The target is a SpoVG family protein from Bacillota.

Target sequence: MATKQSENGQKKKAPAFSAKIDALCDTGSSTKAFASVCISGRFVVRDIAVMEGKNGLFARMPCRSYQDRHGNTHYSDTFFPLNANDRTAINEAVLSAYQQELEQSEAEGLDESEDASEGMAPQM
Starting binder: GYAIRFLEEFLEEVPDYNDKELEEAARILIRFARRNGFSEDIIDNFKLQLEQEEDPARVVSNFIRVLILLKRMNQ

Co-folded model of the target and the binder:
């Protein structure tokens, strides 16, 4: 019995994280979209943001704001990974869903553009 | 104890830090985490978030909160 995963393969059939884009945001905003992440097919975390960061897009964890005694606004994450591997996995799931959403939007635009270039624009 | 009090006082000061002070704070917090037995996985997660986010004050503050939370959970 060298296959250490055969008896526990059921745990690995559900992805640790899967993501869905709930809304796209306005062009020009540093916040590009909001996403939901399903954890192991069992829990859903909402309000994860696709954001522009220092090294490209990333998934920002949901947060709440509060004011300190000096009137400064602070943001406290309400859900967060405890290790880099889980942070990376969440980022990959969310950004993959975002890319898929953009590709679907481009494919729909190409269909409309093809109609227009083939002699008929849908909104003409 | 004293570790939690140190972290709480540190957390109150972070909003006043400039970028140079935030870099120093990050180094201090990493050394603190190692000396206090926190895993390298938690530290690597903090470093990754620092690389991603444009608001290092938020990232540093959240790391302090994580350390406080984990310290209290082990009480």
């Amino acid at each position: 019995m060298a296959t250490k995963q055969s008896e526990n393969g059921q745990k690995k059939k559900a992805p640790a994280f899967s993501a869905k884009i709930d809304a796209l945001c306005d062009t020009g905003s540093s916040t590009k979209a909001f996403a939901s992440v399903c954890i192991s097919g069992r829990f859903v975390v909402r309000d994860i943001a696709v954001m522009e960061g220092k090294n490209g897009l990333f998934a920002r964890m949901p947060c709440r704001s509060y004011q300190d005694r000096h009137g400064n606004t602070h943001y406290s994450d309400t859900f967060f990974p405890l290790n880099a591997n889980d942070r990376t996995a969440i980022n990959e799931a969310v950004l993959s869903a975002y890319q898929q959403e953009l590709e679907q939007s481009e494919a729909e635009g190409l269909d409309e553009s093809e109609d227009a270039s083939e002699g008929m624009a849908p909104q003409m | 104890g004293y570790a939690i009090r140190f972290l709480e006082e540190f957390l109150e000061e972070v909003p006043d830090y400039n970028d140079k002070e935030l870099e120093e704070a990050a180094r201090i917090l990493i050394r603190f985490a190692r000396r206090n037995g926190f895993s390298e996985d938690i530290i690597d997660n903090f470093k990754l978030q620092l690389e991603q986010e444009e608001d290092p004050a938020r990232v540093v503050s959240n790391f302090i909160r994580v350390l406080i939370l984990l310290k209290r959970m082990n009480q």

Structures and outcomes alike are computed: everything said here about binding is a model's prediction, and no experiment has yet tested it.

### Trial 1: positions 15 and 51

The variant with P to E at position 15 and E to S at position 51 shows improved predicted binding to the target, and becomes the incumbent. Position 15 is on the binder's helix 1, where P15 packs against the target's H74. E15 keeps that contact and adds an H-bond to Y66, although it also lies near the like-charged D68. Position 51, on helix 3, holds N55 through a backbone H-bond, which S51 retains. The new polar contact at 15 may help, but the two edits arrive together, so neither can take the credit.

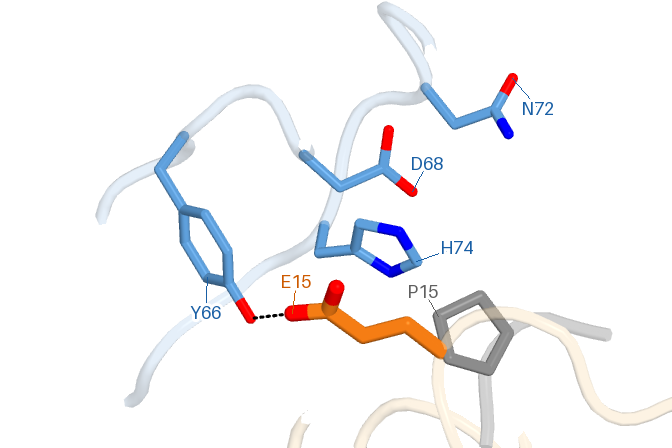
P to E at position 15, with the old side chain in gray, the new one in orange and the target's Y66, D68, N72 and H74 in blue. Throughout, dashed lines are the polar contacts of just the one model drawn; the text goes by what most predictions agree on, which may be fewer bonds.

### Trial 2: positions 45 and 52

The variant with N to M at position 45 and Q to W at position 52 should bind the target about as well as the incumbent, which stays in place. Both positions are on helix 3. N45 H-bonds to the target's R87 and to the backbone of P81; M45 gives up both bonds and packs on P81, L82, N83 and R87 instead. W52 keeps its backbone pairing with K54 and its packing on F58, and reaches R87 and N91 as well. The likely reading is an even trade, with greasy contact gained and polar contact lost.

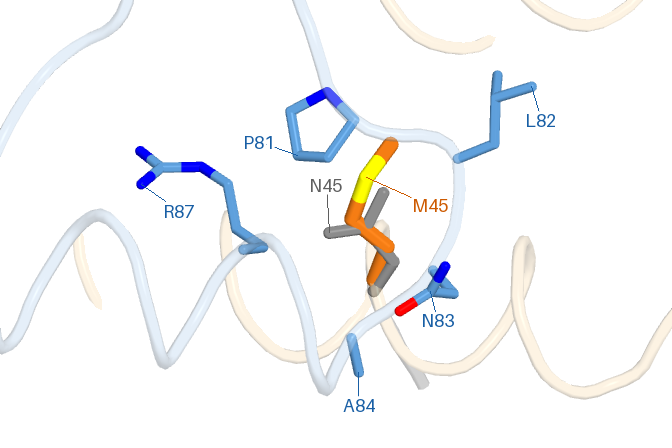
N to M at position 45, shown with the target's P81, L82, N83, A84 and R87.

### Trial 3: positions 48 and 53

Predicted binding of the target by this binder after L to M at position 48 and E to R at position 53 deteriorates badly, and the incumbent is kept. On helix 3, M48 still packs on the target's A84 and R87, just as L48 does. The larger change is in the loop after that helix. E53 packs on F58 and R60, while R53 loses both and makes only slight contact with K54. The backbone H-bonds from L50 and Q52 to K54 vanish too. An arginine here faces target residues of its own charge, which may be the problem, though the pair leaves that unproven.

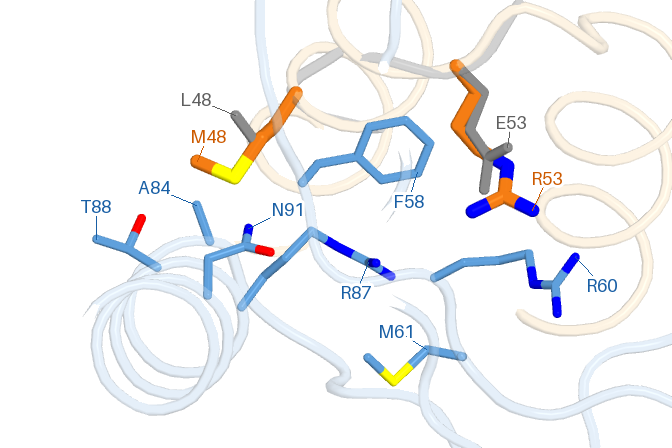
L to M at position 48 and E to R at position 53, with the target's F58, R60, M61, A84, R87, T88 and N91.

### Trial 4: positions 49 and 57

The variant with Q to Y at position 49 and A to F at position 57 shows improved predicted binding to the target, and is the new incumbent. On helix 3, Q49 H-bonds to R87 and packs on it; Y49 keeps the packing but H-bonds to D77 instead. On helix 4, A57 has no steady contact with the target, whereas F57 packs on H74. Nearby, E15 now forms a salt bridge with the target's R69, and D16 H-bonds to H70. An aromatic ring filling an unused position is a plausible source of the gain, but this trial cannot separate it from the change at 49.

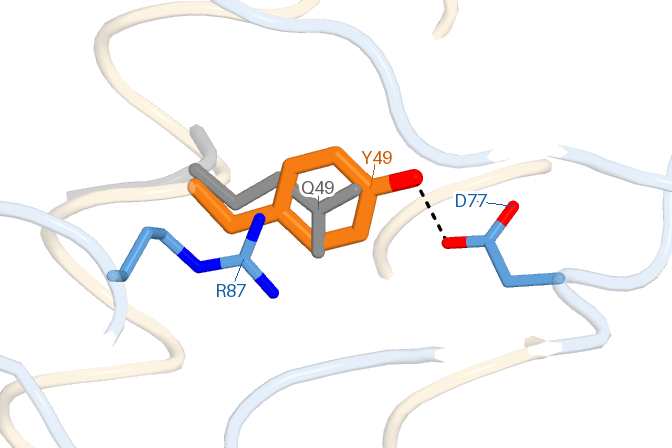
Q to Y at position 49, beside the target's D77 and R87.

### Trial 5: positions 12 and 65

The variant with E to M at position 12 and R to Y at position 65 should, by prediction, bind the target as well as the incumbent, which carries forward unchanged. On helix 1, E12 only grazes the target's R69; M12 packs on it and adds a backbone H-bond. On helix 4, R65 H-bonds to Y66 and packs on it, whereas Y65 leaves Y66 and packs on F80. N62 also loses its packing on D77. New contacts seem to offset old ones, so the R65 bond looks replaceable, at least in this combination.

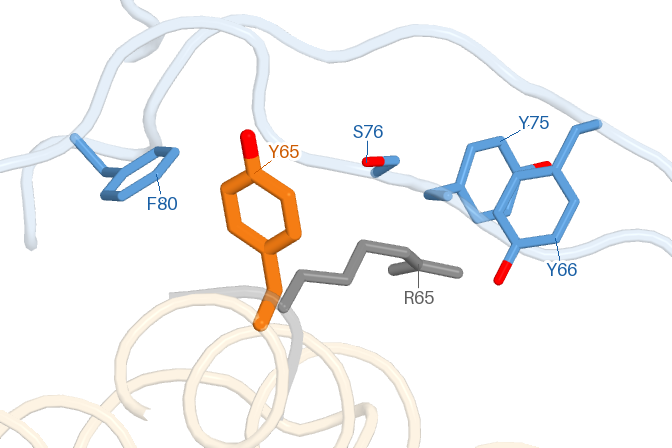
R to Y at position 65, with the target's Y66, Y75, S76 and F80.

### Trial 6: position 53

Predicted binding of the target by this binder after E to D at position 53 deteriorates, and the incumbent stands. This is a small edit in the loop between helices 3 and 4: aspartate has the same charge as glutamate and a side chain one carbon shorter. D53 still packs on the target's F58 and still forms the salt bridge with R60. The contacts therefore do not explain the loss. The shorter reach may make the same bridge harder to hold, but that is only a guess.

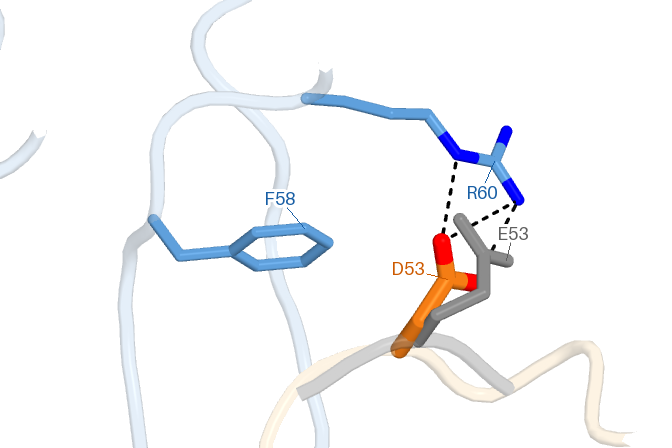
E to D at position 53, with the target's F58 and R60.

### Trial 7: positions 49 and 62

The variant with Y to F at position 49 and N to E at position 62 shows essentially unchanged predicted binding to the target, so the incumbent remains. F49 lacks tyrosine's hydroxyl and loses the H-bond to D77, but still packs on R87. On helix 4, N62 H-bonds to the backbone of D77 and packs on that residue. E62 does both as well, despite sitting near a like charge. R65 picks up contacts with Y75 and S76, while R58 drops its H-bond to the backbone of M61. Keeping the bond from 62 to the target's backbone may be what makes the glutamate tolerable.

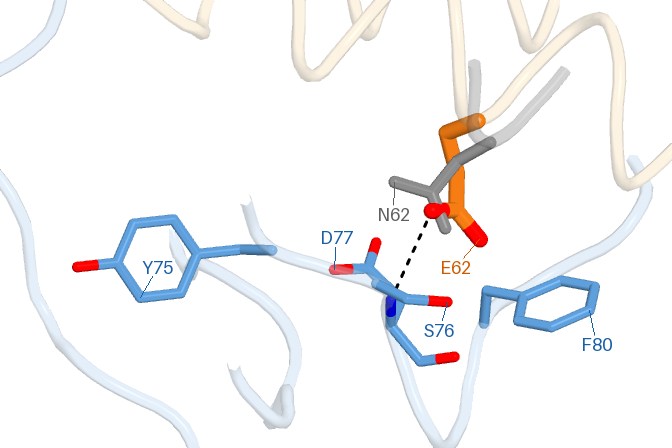
N to E at position 62, with the target's Y75, S76, D77 and F80.

### Trial 8: positions 49 and 51

The variant with Y to H at position 49 and S to L at position 51 is expected to bind the target as well as the incumbent, which is not replaced. H49 packs on R87 as Y49 does, without the H-bond to D77. L51 keeps the backbone H-bond to N55, as S51 and the original E51 do. That bond does not depend on the side chain, which may be why so different a residue is accepted at 51.

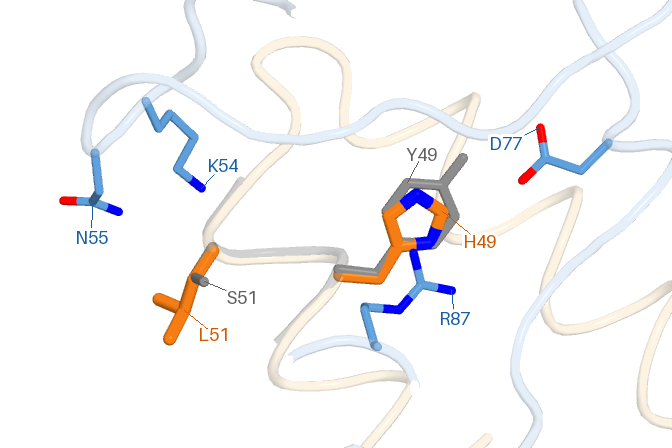
Y to H at position 49 and S to L at position 51, with the target's K54, N55, D77 and R87.

### Trial 9: positions 15 and 69

Predicted binding of the target by this binder after E to K at position 15 and L to Y at position 69 deteriorates, and the incumbent is retained. E15 packs on the target's D68 and forms a salt bridge with its R69. K15 loses both and makes only light contact with Y66 and H74. On helix 4, the binder's L69 sits at the edge of F80, and Y69 finds no steady contact at all. D16 also loses its H-bond to H70. Reversing the charge at 15 rules out the bridge to R69, a likely part of the cost, but position 69 may share the blame.

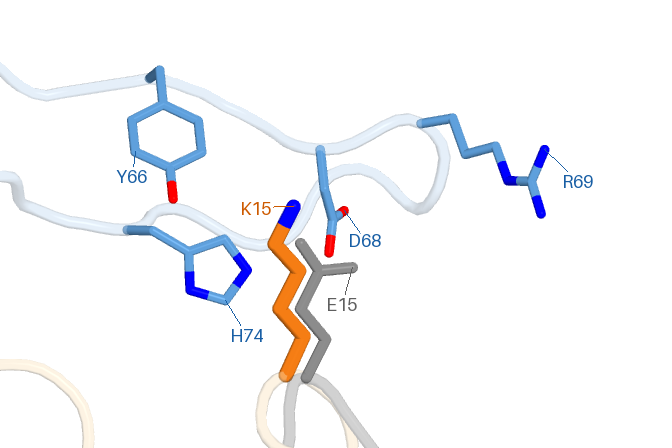
E to K at position 15, with the target's Y66, D68, R69 and H74.

### Trial 10: positions 52 and 58

The variant with Q to L at position 52 and R to K at position 58 shows greatly reduced predicted binding to the target, and the incumbent holds. L52 keeps every contact of Q52: the backbone pairing with K54 and the packing on F58. On helix 4, R58 packs on R60, C63 and Y75, H-bonds to the backbone of M61 and forms a salt bridge with D77. K58 keeps only the bridge and Y75. E53 loses its salt bridge with R60 as well. Lysine has the charge of arginine but fewer groups for H-bonding, so position 58 is the likelier culprit, though not an isolated one.

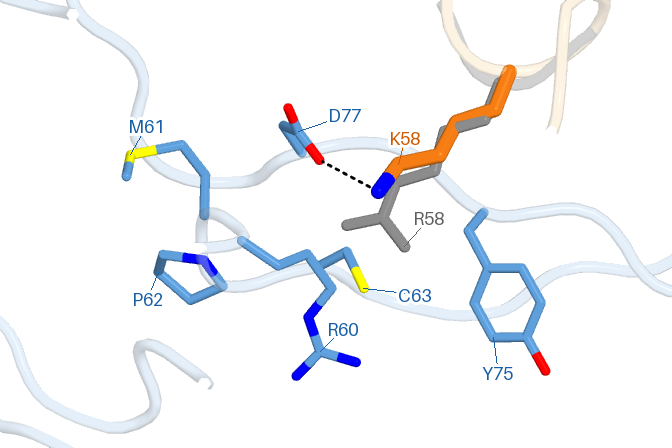
R to K at position 58, with the target's R60, M61, P62, C63, Y75 and D77.

### Trial 11: position 45

The variant with N to D at position 45 should, by prediction, bind the target more tightly than the incumbent, and takes its place. N45 H-bonds to R87 and to the backbone of P81, and packs on L82 and N83. D45 gives up the P81 bond and the L82 packing, but forms a salt bridge with R87 and packs on it. Nearby, D41 now packs on N83 and I42 on L82. With only one edit made, the gain belongs to it, and pairing a negative charge with the target's arginine is the natural explanation.

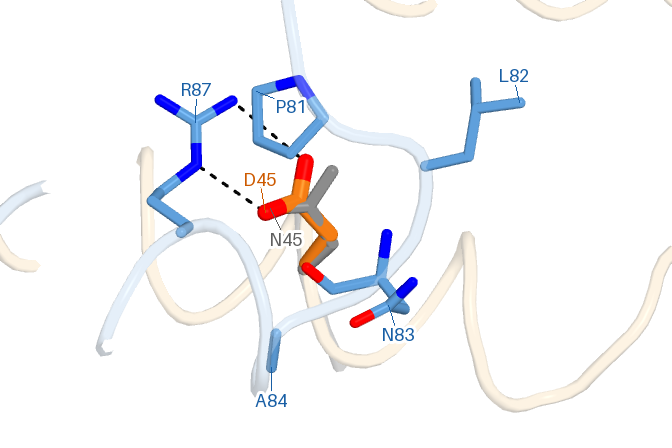
N to D at position 45, with the target's P81, L82, N83, A84 and R87.

### Trial 12: position 62

Predicted binding of the target by this binder after N to K at position 62 deteriorates sharply, and the incumbent stays. N62 H-bonds to the backbone of Y75 and D77 and packs on S76 and D77. K62 forms a salt bridge with D77 and packs on F80, but loses both backbone H-bonds. The new bridge evidently does not make up for them in the model. E62, which kept the D77 backbone bond in trial 7, came with no such loss.

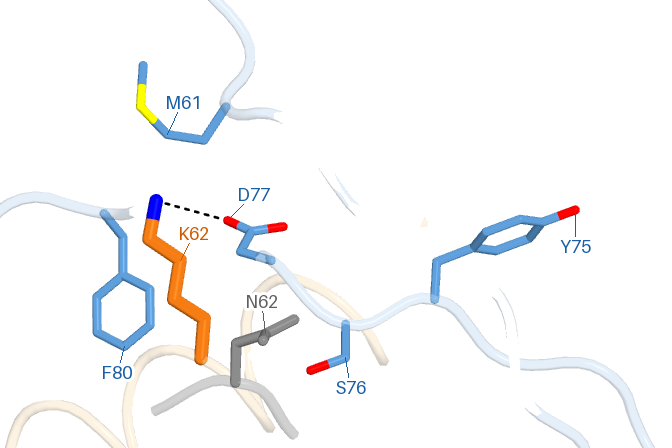
N to K at position 62, with the target's M61, Y75, S76, D77 and F80.

### Trial 13: positions 45 and 58

The variant with D to N at position 45 and R to Y at position 58 shows reduced predicted binding to the target, and the incumbent is kept. N45 restores the arrangement from before trial 11, with H-bonds to R87 and the P81 backbone in place of the salt bridge. Y58 packs on Y75 and D77 and H-bonds to D77, but loses R60, C63, the M61 backbone and the charged pairing. Undoing the edit at 45 could account for some of the drop, so the share due to Y58 is unknown.

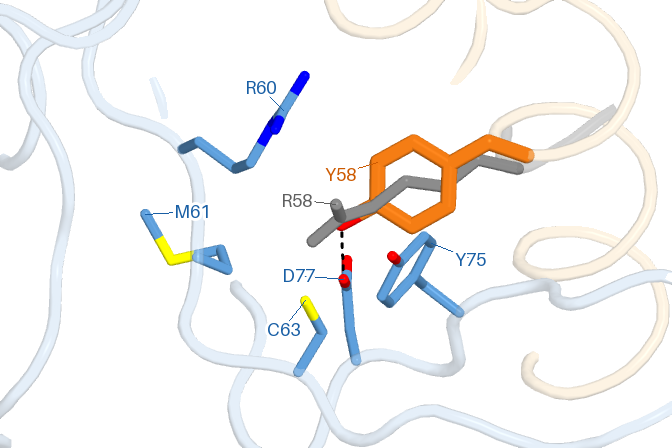
R to Y at position 58, with the target's R60, M61, C63, Y75 and D77.

### Trial 14: positions 48 and 49

The variant with L to Y at position 48 and Y to F at position 49 should bind the target far less tightly than the incumbent, according to the model, and is set aside. L48 packs on A84 and R87; Y48 keeps only R87. F49 packs on R87 and F58 but loses the H-bond to D77. N62 also drops its H-bond to the backbone of Y75. Since F49 was tolerated in trial 7, suspicion falls on the bulkier, more polar tyrosine at 48.

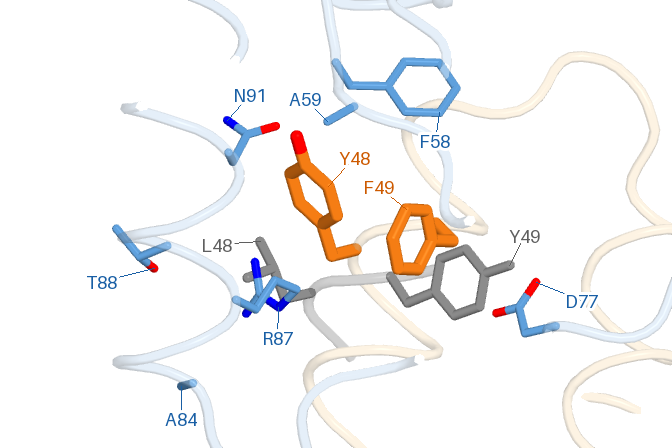
L to Y at position 48 and Y to F at position 49, with the target's F58, A59, D77, A84, R87, T88 and N91.

### Trial 15: position 53

Predicted binding of the target by this binder after E to K at position 53 deteriorates, and the incumbent is unchanged. E53 packs on F58 and forms a salt bridge with R60. K53 loses both and packs on K54, a residue of its own charge. The backbone H-bonds from L50 and Q52 to K54 disappear, as they did with R53 in trial 3. Here the edit stands alone, so a positive charge at 53 does look unfavorable in itself.

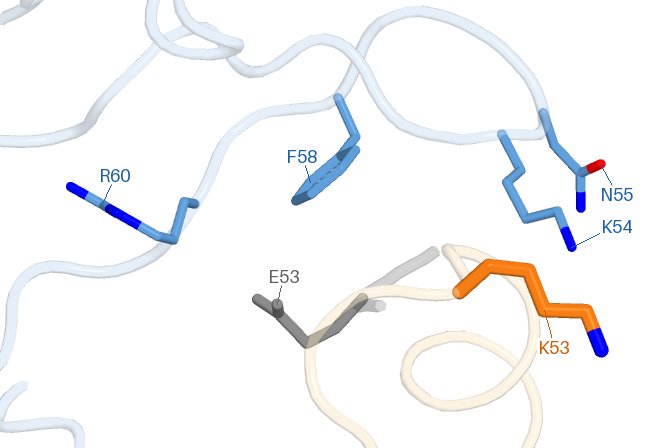
E to K at position 53, with the target's K54, N55, F58 and R60.

### Trial 16: position 49

The variant with Y to Q at position 49 shows unchanged predicted binding to the target, and the incumbent remains. Q49 packs on R87 but loses the H-bond to D77, as F49 and H49 do. R58 loses its M61 and C63 contacts, while E12 gains a salt bridge with R69. The tyrosine therefore seems to add little by itself, which hints that F57 mattered more in trial 4, although position 45 has changed since then.

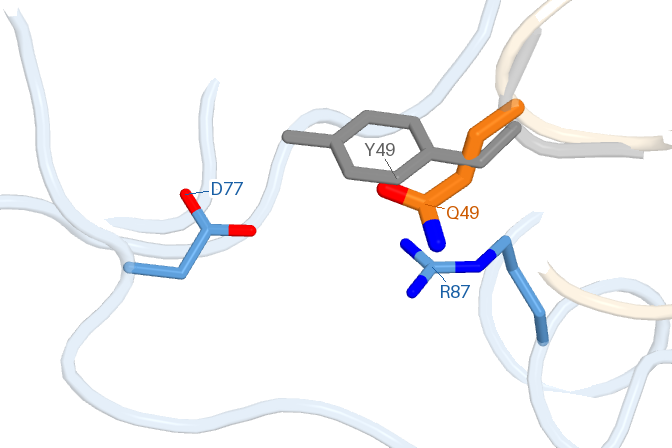
Y to Q at position 49, with the target's D77 and R87.

### What this target wants from a binder

The best design overall is the one from trial 11, carrying E15, D45, Y49, S51 and F57. It is predicted to be far better than the starting binder.

Final binder: GYAIRFLEEFLEEVEDYNDKELEEAARILIRFARRNGFSEDIIDDFKLYLSQEEDPFRVVSNFIRVLILLKRMNQ

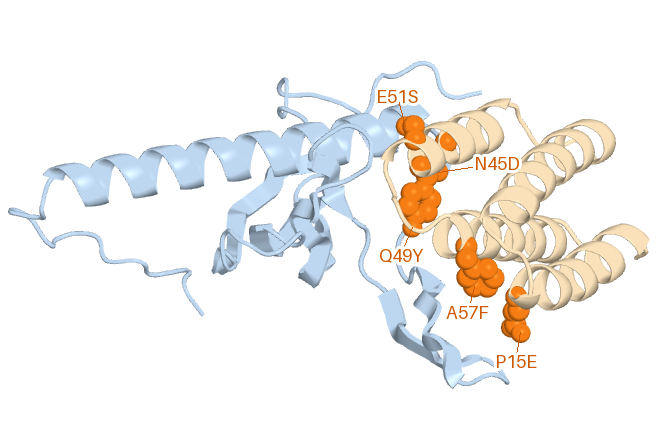
The whole final complex, with the target in pale blue, the binder in pale orange and the side chains that differ from the start as orange spheres.

The predictions favor matching charge to the target's arginines. Position 45 wants aspartate facing R87, and position 53 wants glutamate facing R60; there, lysine and even aspartate do worse. At 62, the model favors a side chain that can H-bond to the strand backbone around D77: asparagine serves, glutamate was tolerated alongside another edit, and lysine is costly.

Other lessons are less certain, because edits came together. Arginine at 58 looks valuable for its many contacts around M61, Y75 and D77, and both replacements accompanied losses. Leucine at 48 suits the patch formed by A84 and R87, where tyrosine looks too large. Glutamate at 15 and phenylalanine at 57 both belong to improved designs, but neither was tested alone.

Positions 49 and 51 appear forgiving: 49 mainly needs to pack on R87, and 51 contributes through its backbone. Above all, the predictions advise against positive charge beside K54 and R60, and against giving up H-bonds to the target's backbone for a single new salt bridge.